Engineer: The target is an HTH LytTR-type domain-containing protein from Runella, possibly just one domain of it, and the binder is a nanobody.

Target sequence: MTPMILFTLTTFESGQYVDFEKVVCITGDGNYSFIHLVDGQKLLVSKCLEQLELRLPPSQFLRIHKRYLINLRFVESIFPKQIKLTDGKVYAVARRRWPSVHSYFKQNSRR

Starting nanobody: QVQLQESGGGLVQAGGSLRLSCTTSGRDGYILALSWFRQAPGEEREFVGAIRTLVVRTYYADSVKGRFTISRDNAKNTFYLQMNSLKTEDTAVYYCAASDRGRDLTSEEEYKYWGQGTQVTVSS

A model of the two together, with the target as the first chain:
Amino acid sequence: MTPMILFTLTTFESGQYVDFEKVVCITGDGNYSFIHLVDGQKLLVSKCLEQLELRLPPSQFLRIHKRYLINLRFVESIFPKQIKLTDGKVYAVARRRWPSVHSYFKQNSRR
Amino acid sequence: QVQLQESGGGLVQAGGSLRLSCTTSGRDGYILALSWFRQAPGEEREFVGAIRTLVVRTYYADSVKGRFTISRDNAKNTFYLQMNSLKTEDTAVYYCAASDRGRDLTSEEEYKYWGQGTQVTVSS
Repeated sequence: MTPMILFTLTTFESGQYVDFEKVVCITGDGNYSFIHLVDGQKLLVSKCLEQLELRLPPSQFLRIHKRYLINLRFVESIFPKQIKLTDGKVYAVARRRWPSVHSYFKQNSRR
Repeated sequence: QVQLQESGGGLVQAGGSLRLSCTTSGRDGYILALSWFRQAPGEEREFVGAIRTLVVRTYYADSVKGRFTISRDNAKNTFYLQMNSLKTEDTAVYYCAASDRGRDLTSEEEYKYWGQGTQVTVSS
């Protein structure tokens, strides 16, 4: 039994179970998205980023760009309009999203 | 710069409970992890537990799991270590620490900011 009793499992496509605790980020490409896992694997799904965002806990995943949905668990560093994840990559925050993303980080960090 | 101040240490009998507080202050930057470490006399400083600031996620050393709980009050810029079922082996100076990185939460090298420490003494 049962990895199916873990509350962190989800499906993005039929027959595909993914532990969202292992998802570093999701990147969009039109009607397709790539799910980036901690082990470096990428899973291609036939759903746009907006559709996948609805399936994930909003307390853990943050939309920072029309093409980037990040898992807050894997944030390594925060720079102006840029976020580095533990995969070593730097992701741009969309200009129009930065004020709200910045405010979210301020509310959850010390000043 | 981020400044940290521990409080709540003291003398307690084995089996008892104690709550440590760490108040954070400072001007700039993002703190991505907060942690507790401890150091007994003659020993190296060791990880006790940590909490991520962007998501509610706690981590504990095996020696304290089930007995210690970390929690946070963002409105007061304070995080806590609730220590239950204390043992004489828990006697140490306890330090709170903060990191602007969210990688290896158990490694003291990842923490840039440290408090002064507070003594916890557990008597038999």

Where do they meet?

Analyst: The site spans target strand residues E76 to I78, a helix running through H102, F105 and S109, and nearby loop residues including L72, R73 and V75. Numbering is sequential along each chain, not by an antibody scheme. All structures and shifts in binding here are computed, with none measured.

Engineer: What does Y30W+I31G+R57H do?

Analyst: It is predicted to be very damaging. In the starting nanobody, CDR1's Y30 lies against target I78, H102, F105 and S109, hydrogen bonding to H102. Binder I31 grazes the target, and CDR2's R57 forms a salt bridge with target E21. The variant cannot be placed reliably, and no single change can be blamed.

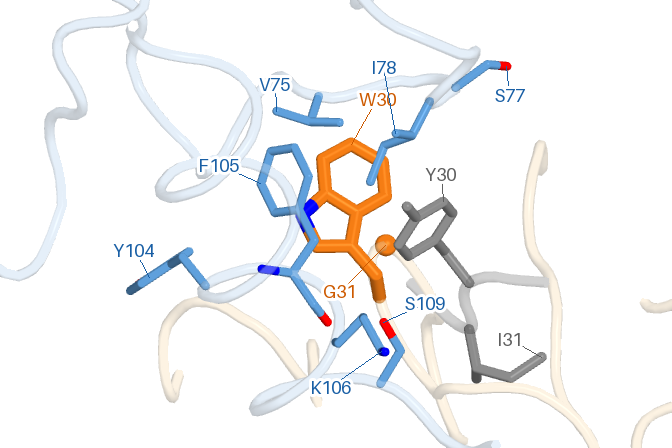
Y30W+I31G laid onto the earlier pose, with old side chains gray, new ones orange, and target residues including I78, F105 and S109 blue. Throughout, dashed lines are the polar contacts of just the one model drawn; a bond that most other predictions lack is treated as absent in the text.

Engineer: And Y30W+R52K+R57S?

Analyst: That scores above the start and becomes the parent sequence, the base for further changes. W30 gives up the tyrosine's hydrogen bond but also reaches target K106 and R110. In CDR2, K52 keeps a hydrogen bond to the backbone of target R73. S57 loses the salt bridge, but hydrogen bonds to R73 where two positive charges had been close. Binder T53 gains a hydrogen bond to target S109, while binder R101 loses its salt bridge to target E76. Broader packing and less repulsion may both help.

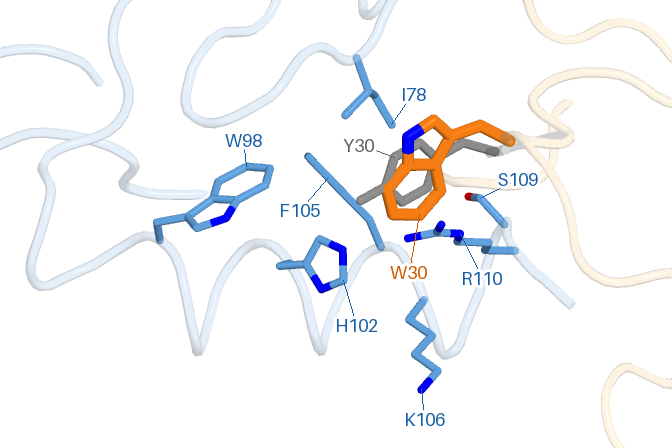
Y30W beside target I78, H102, F105, K106, S109 and R110.

Engineer: How does S57K+R101L+G102N fare?

Analyst: Computed binding goes down. K57 replaces the hydrogen bond to target R73 with a nearby like charge, a plausible cost. In CDR3, L101 stays peripheral, while N102 keeps the backbone hydrogen bond to target E76 and adds a bond to the backbone of V75. Contacts with target S109 and L72 are lost elsewhere.

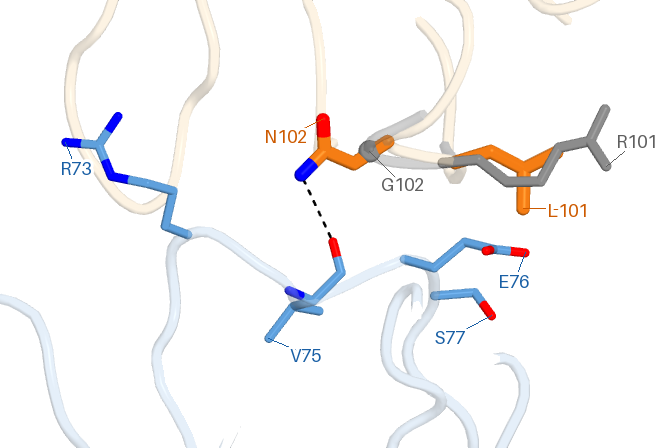
G102N+R101L near target R73, V75, E76 and S77.

Engineer: What about W30E?

Analyst: It scores far below the parent sequence, with no dependable pose. A short, charged side chain probably cannot replace the broad ring covering target I78, H102 and F105.

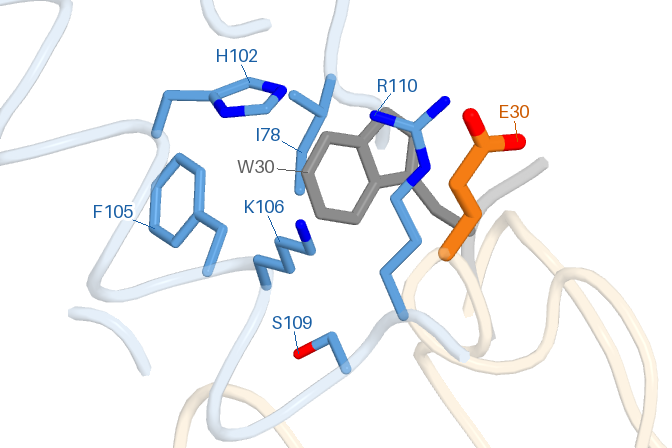
W30E laid onto the earlier pose beside target I78, H102 and F105.

Engineer: What happens with G102A+S107R+E108A?

Analyst: The modelled interface improves, and all three CDR3 changes carry forward. A102 keeps glycine's backbone bond to target E76, and binder positions 107 and 108 have no lasting target contact before or after. Binder W30 and T53 lose contacts with target S109, and binder L54 with target L72, so the contacts do not explain the gain.

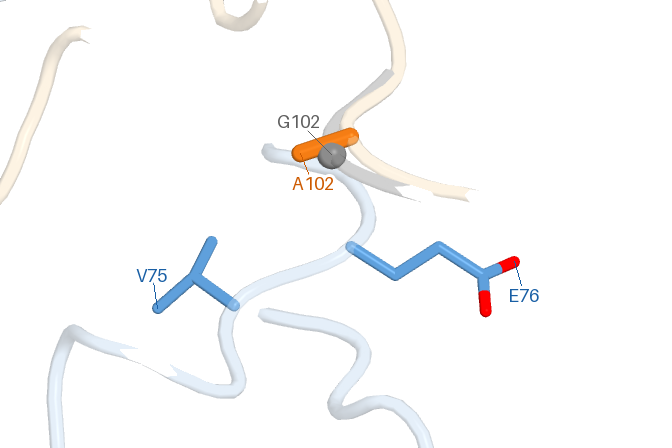
G102A beside target V75 and E76.

Engineer: And I31V+L54N+A102D?

Analyst: That is computed to be strongly unfavorable, leaving no reliable pose. In the parent sequence, I31 and A102 make backbone bonds to target S109 and E76 respectively, and CDR2's L54 rests on target V75, F105 and S109. Asparagine may suit that largely nonpolar patch poorly, and aspartate could repel E76.

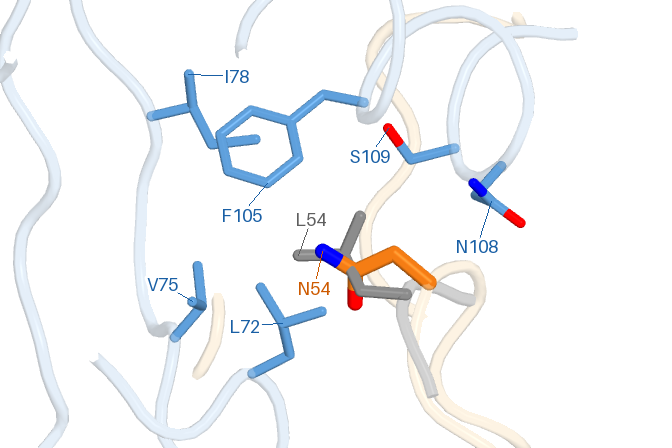
L54N laid onto the earlier pose near target V75, F105 and S109.

Engineer: What does S57I do?

Analyst: It is predicted to be advantageous and joins the parent sequence. By now S57 only brushes target R73, whereas isoleucine packs against it. Arginine has a nonpolar stretch below its charged tip, which isoleucine may cover without adding repulsion.

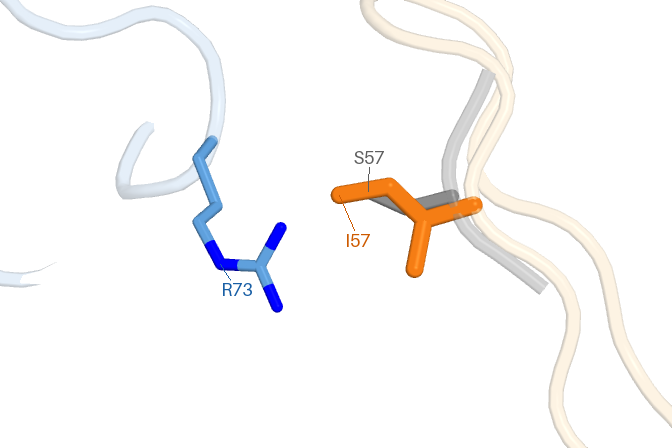
S57I beside target R73.

Engineer: How about L32T?

Analyst: The modelled interface deteriorates. CDR1's L32 sits against target S77 and I78. Threonine keeps the I78 contact and hydrogen bonds to the backbone of target E76, while binder D100 gains a backbone hydrogen bond to S77. These bonds apparently do not repay the loss of leucine's nonpolar bulk.

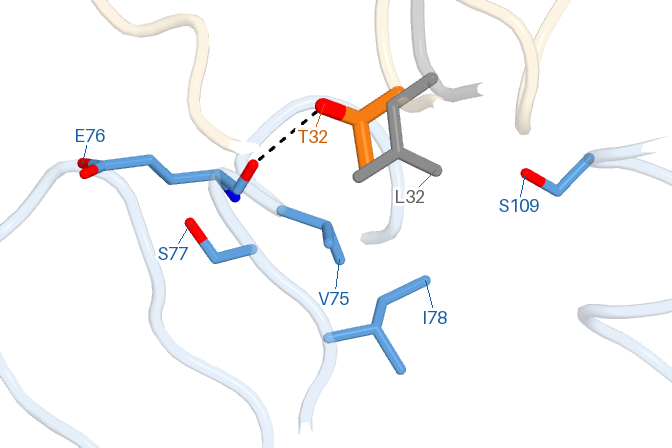
L32T near target E76, S77 and I78.

Engineer: And G26M+W30V+A102N?

Analyst: It scores below the parent sequence. CDR1's M26 reaches target S109 and R110, where glycine had no stable contact, and N102 again bonds to the backbone of target V75. Binder L54 and framework R72 also gain contacts. However, V30 loses target H102, and L32 loses target S77. Shrinking position 30 may outweigh the additions, though this trial does not isolate it.

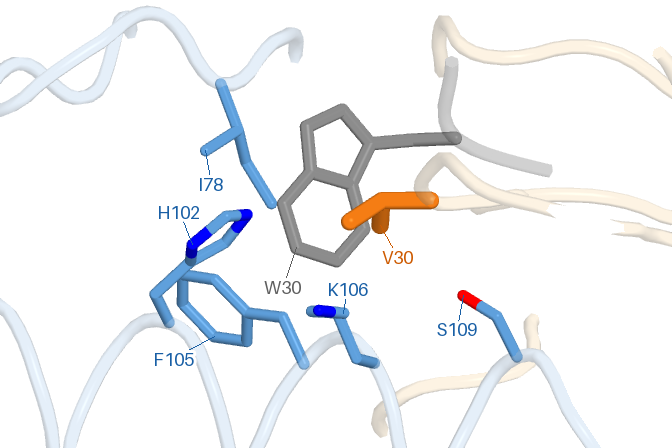
W30V beside target I78, H102, F105 and K106.

Engineer: What comes of W30S+I31Q+R101S?

Analyst: Computed binding goes down sharply, and the binder's placement becomes uncertain. Binder I31 and R101 only skim the target, so losing W30's packing across the target's helix and strand is the likeliest cause.

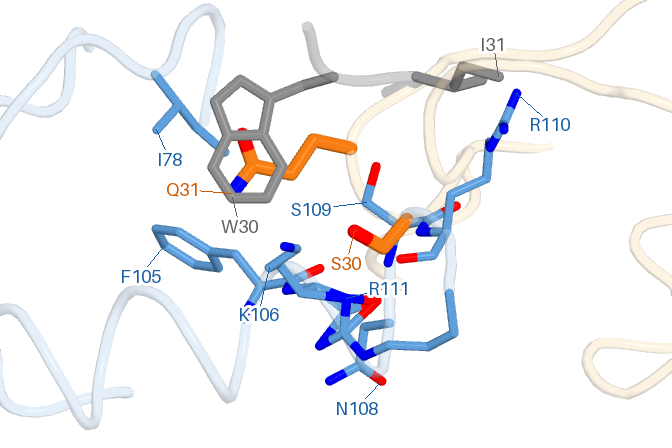
W30S+I31Q laid onto the earlier pose near target I78, F105, K106 and S109.

Engineer: What about A102L?

Analyst: It is predicted to be highly damaging. The backbone bond to target E76 survives, but binder L32 no longer rests on target S77. That small difference hardly explains the drop; perhaps a bulky side chain fits poorly where the two backbones meet.

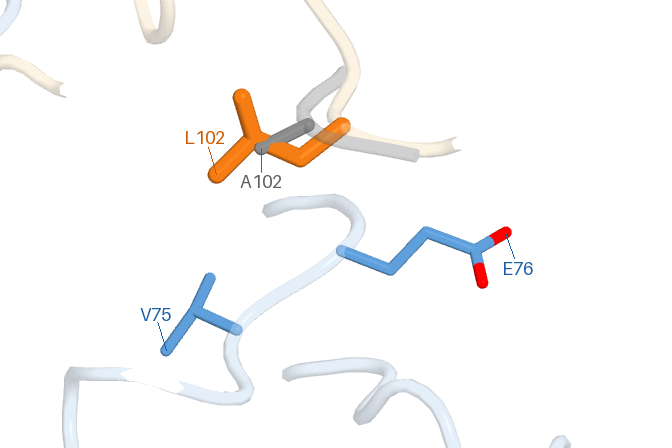
A102L beside target V75 and E76.

Engineer: And G26K+R101K+A102L?

Analyst: This also scores far below the parent sequence. K26, like glycine, finds no lasting partner, and K101 remains marginal. Binder R27 now approaches the like charge of target R110. L102 keeps its backbone bond and L32 again loses target S77, so A102L alone could account for the result.

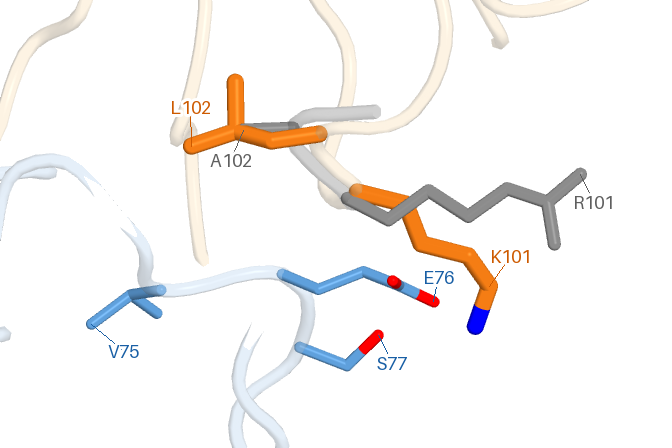
A102L+R101K near target V75, E76 and S77.

Engineer: How does T53Y fare?

Analyst: The modelled interface deteriorates greatly. CDR2's T53 fits against target S109, while tyrosine loses that contact and merely grazes target N108. The ring is probably too large to settle against this end of the helix.

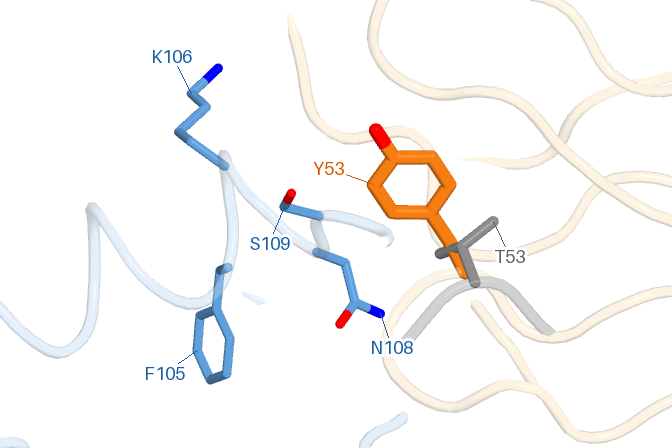
T53Y near target F105, N108 and S109.

Engineer: What does W30F+L54S+A102K do?

Analyst: It is computed to be very unfavorable, with no trustworthy pose. It shrinks both W30 and L54, which share target F105, and puts a long side chain at the backbone contact with target E76. Any of these could contribute.

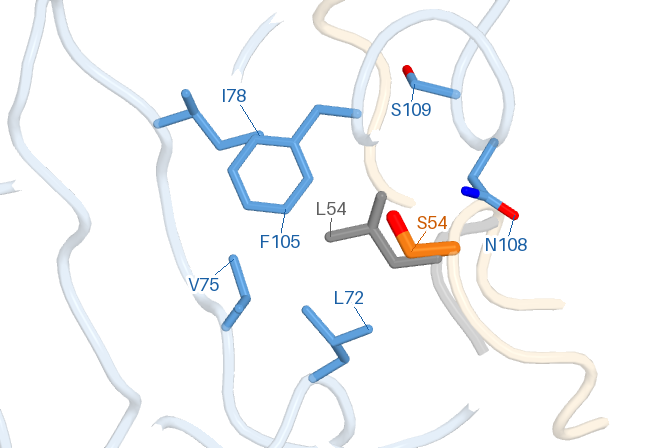
L54S laid onto the earlier pose beside target V75, F105 and S109.

Engineer: And L32K+K52Q+A102N?

Analyst: Computed binding goes down steeply, and no clear pose emerges. K32 brings a charge to where leucine lay on target S77 and I78, which seems costly. The other changes alter residues that bonded to the backbone of target R73 and E76, so the blame may be shared.

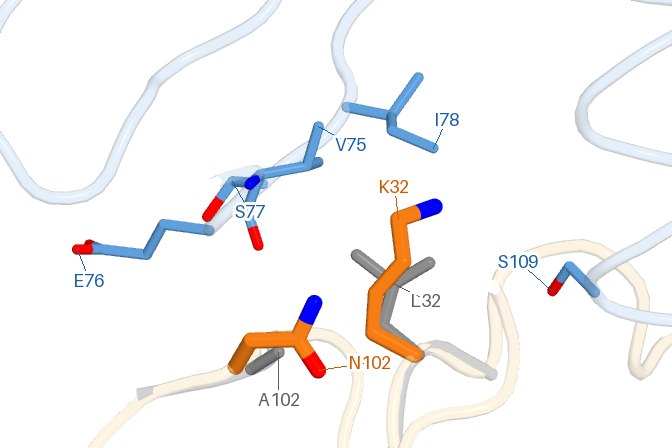
L32K+A102N laid onto the earlier pose near target E76, S77 and I78.

Engineer: What about L54F?

Analyst: It is predicted to be tolerated, scoring about level, and the parent sequence keeps leucine. Phenylalanine retains target V75 and F105, trades S109 for L72, and adds a backbone hydrogen bond to target Y104. Binder G29 gains one to target K106. Either hydrophobic side chain seems able to cover this patch.

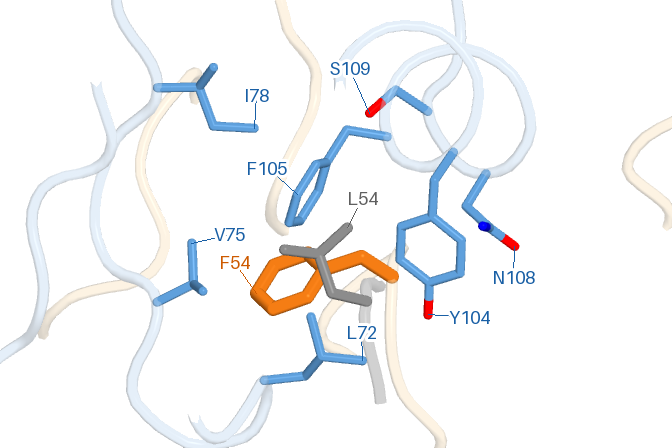
L54F among target L72, V75, Y104 and F105.

Engineer: And W30Y+L32Y+R103E?

Analyst: It scores far below the parent sequence and cannot be placed with confidence. CDR3's R103 lay against target E76, which glutamate could repel, and Y32 may crowd target S77 and I78. Y30 supported a pose in the starting nanobody, so it seems unlikely to be the whole cause.

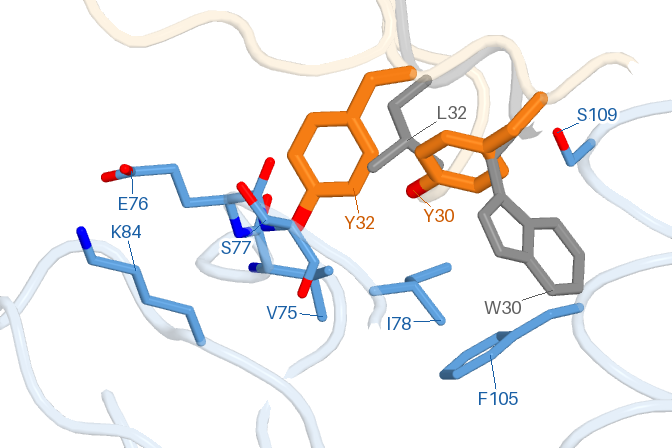
W30Y+L32Y laid onto the earlier pose near target S77, I78 and F105.

Engineer: Which design comes out best overall?

Analyst: The one carrying Y30W+R52K+R57I+G102A+S107R+E108A relative to the start. Its predicted binding is far above the starting nanobody's, with moderate confidence in the modelled interface.

Final sequence: QVQLQESGGGLVQAGGSLRLSCTTSGRDGWILALSWFRQAPGEEREFVGAIKTLVVITYYADSVKGRFTISRDNAKNTFYLQMNSLKTEDTAVYYCAASDRARDLTRAEEYKYWGQGTQVTVSS

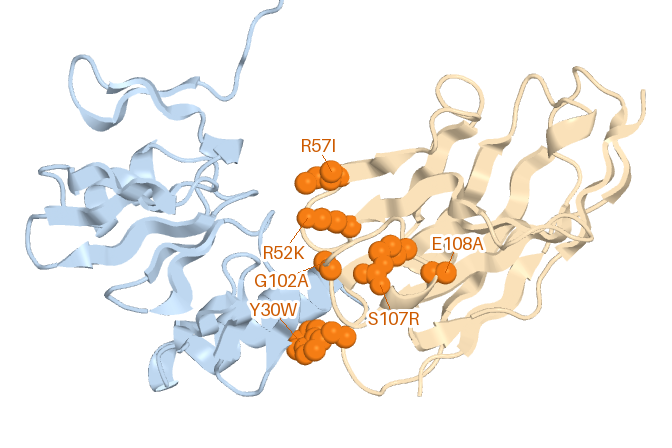
The whole final complex, with the target pale blue, the binder pale orange, and side chains that differ from the start as orange spheres.

Engineer: So what does this target want from a binder?

Analyst: The predictions favor hydrophobic cover across its strand and helix. That means a large aromatic, preferably tryptophan, at binder position 30 against target I78, H102, F105 and K106; leucine at 32 against target S77 and I78; and leucine or phenylalanine at 54 against target V75 and F105. Along the target's loop, binder V55 covers L72, while an uncharged I57 rests on R73 and K52 bonds to its backbone.

They also favor compact residues at close approaches: binder T53 beside target S109, and binder A102 at the backbone bond to target E76, with binder R103 alongside. They disfavor bulk at 53 or 102, small or charged residues at 30 and polar ones at 32. On weaker evidence from combined changes, they also argue against polar residues at 54 and like charges facing target R73 or E76.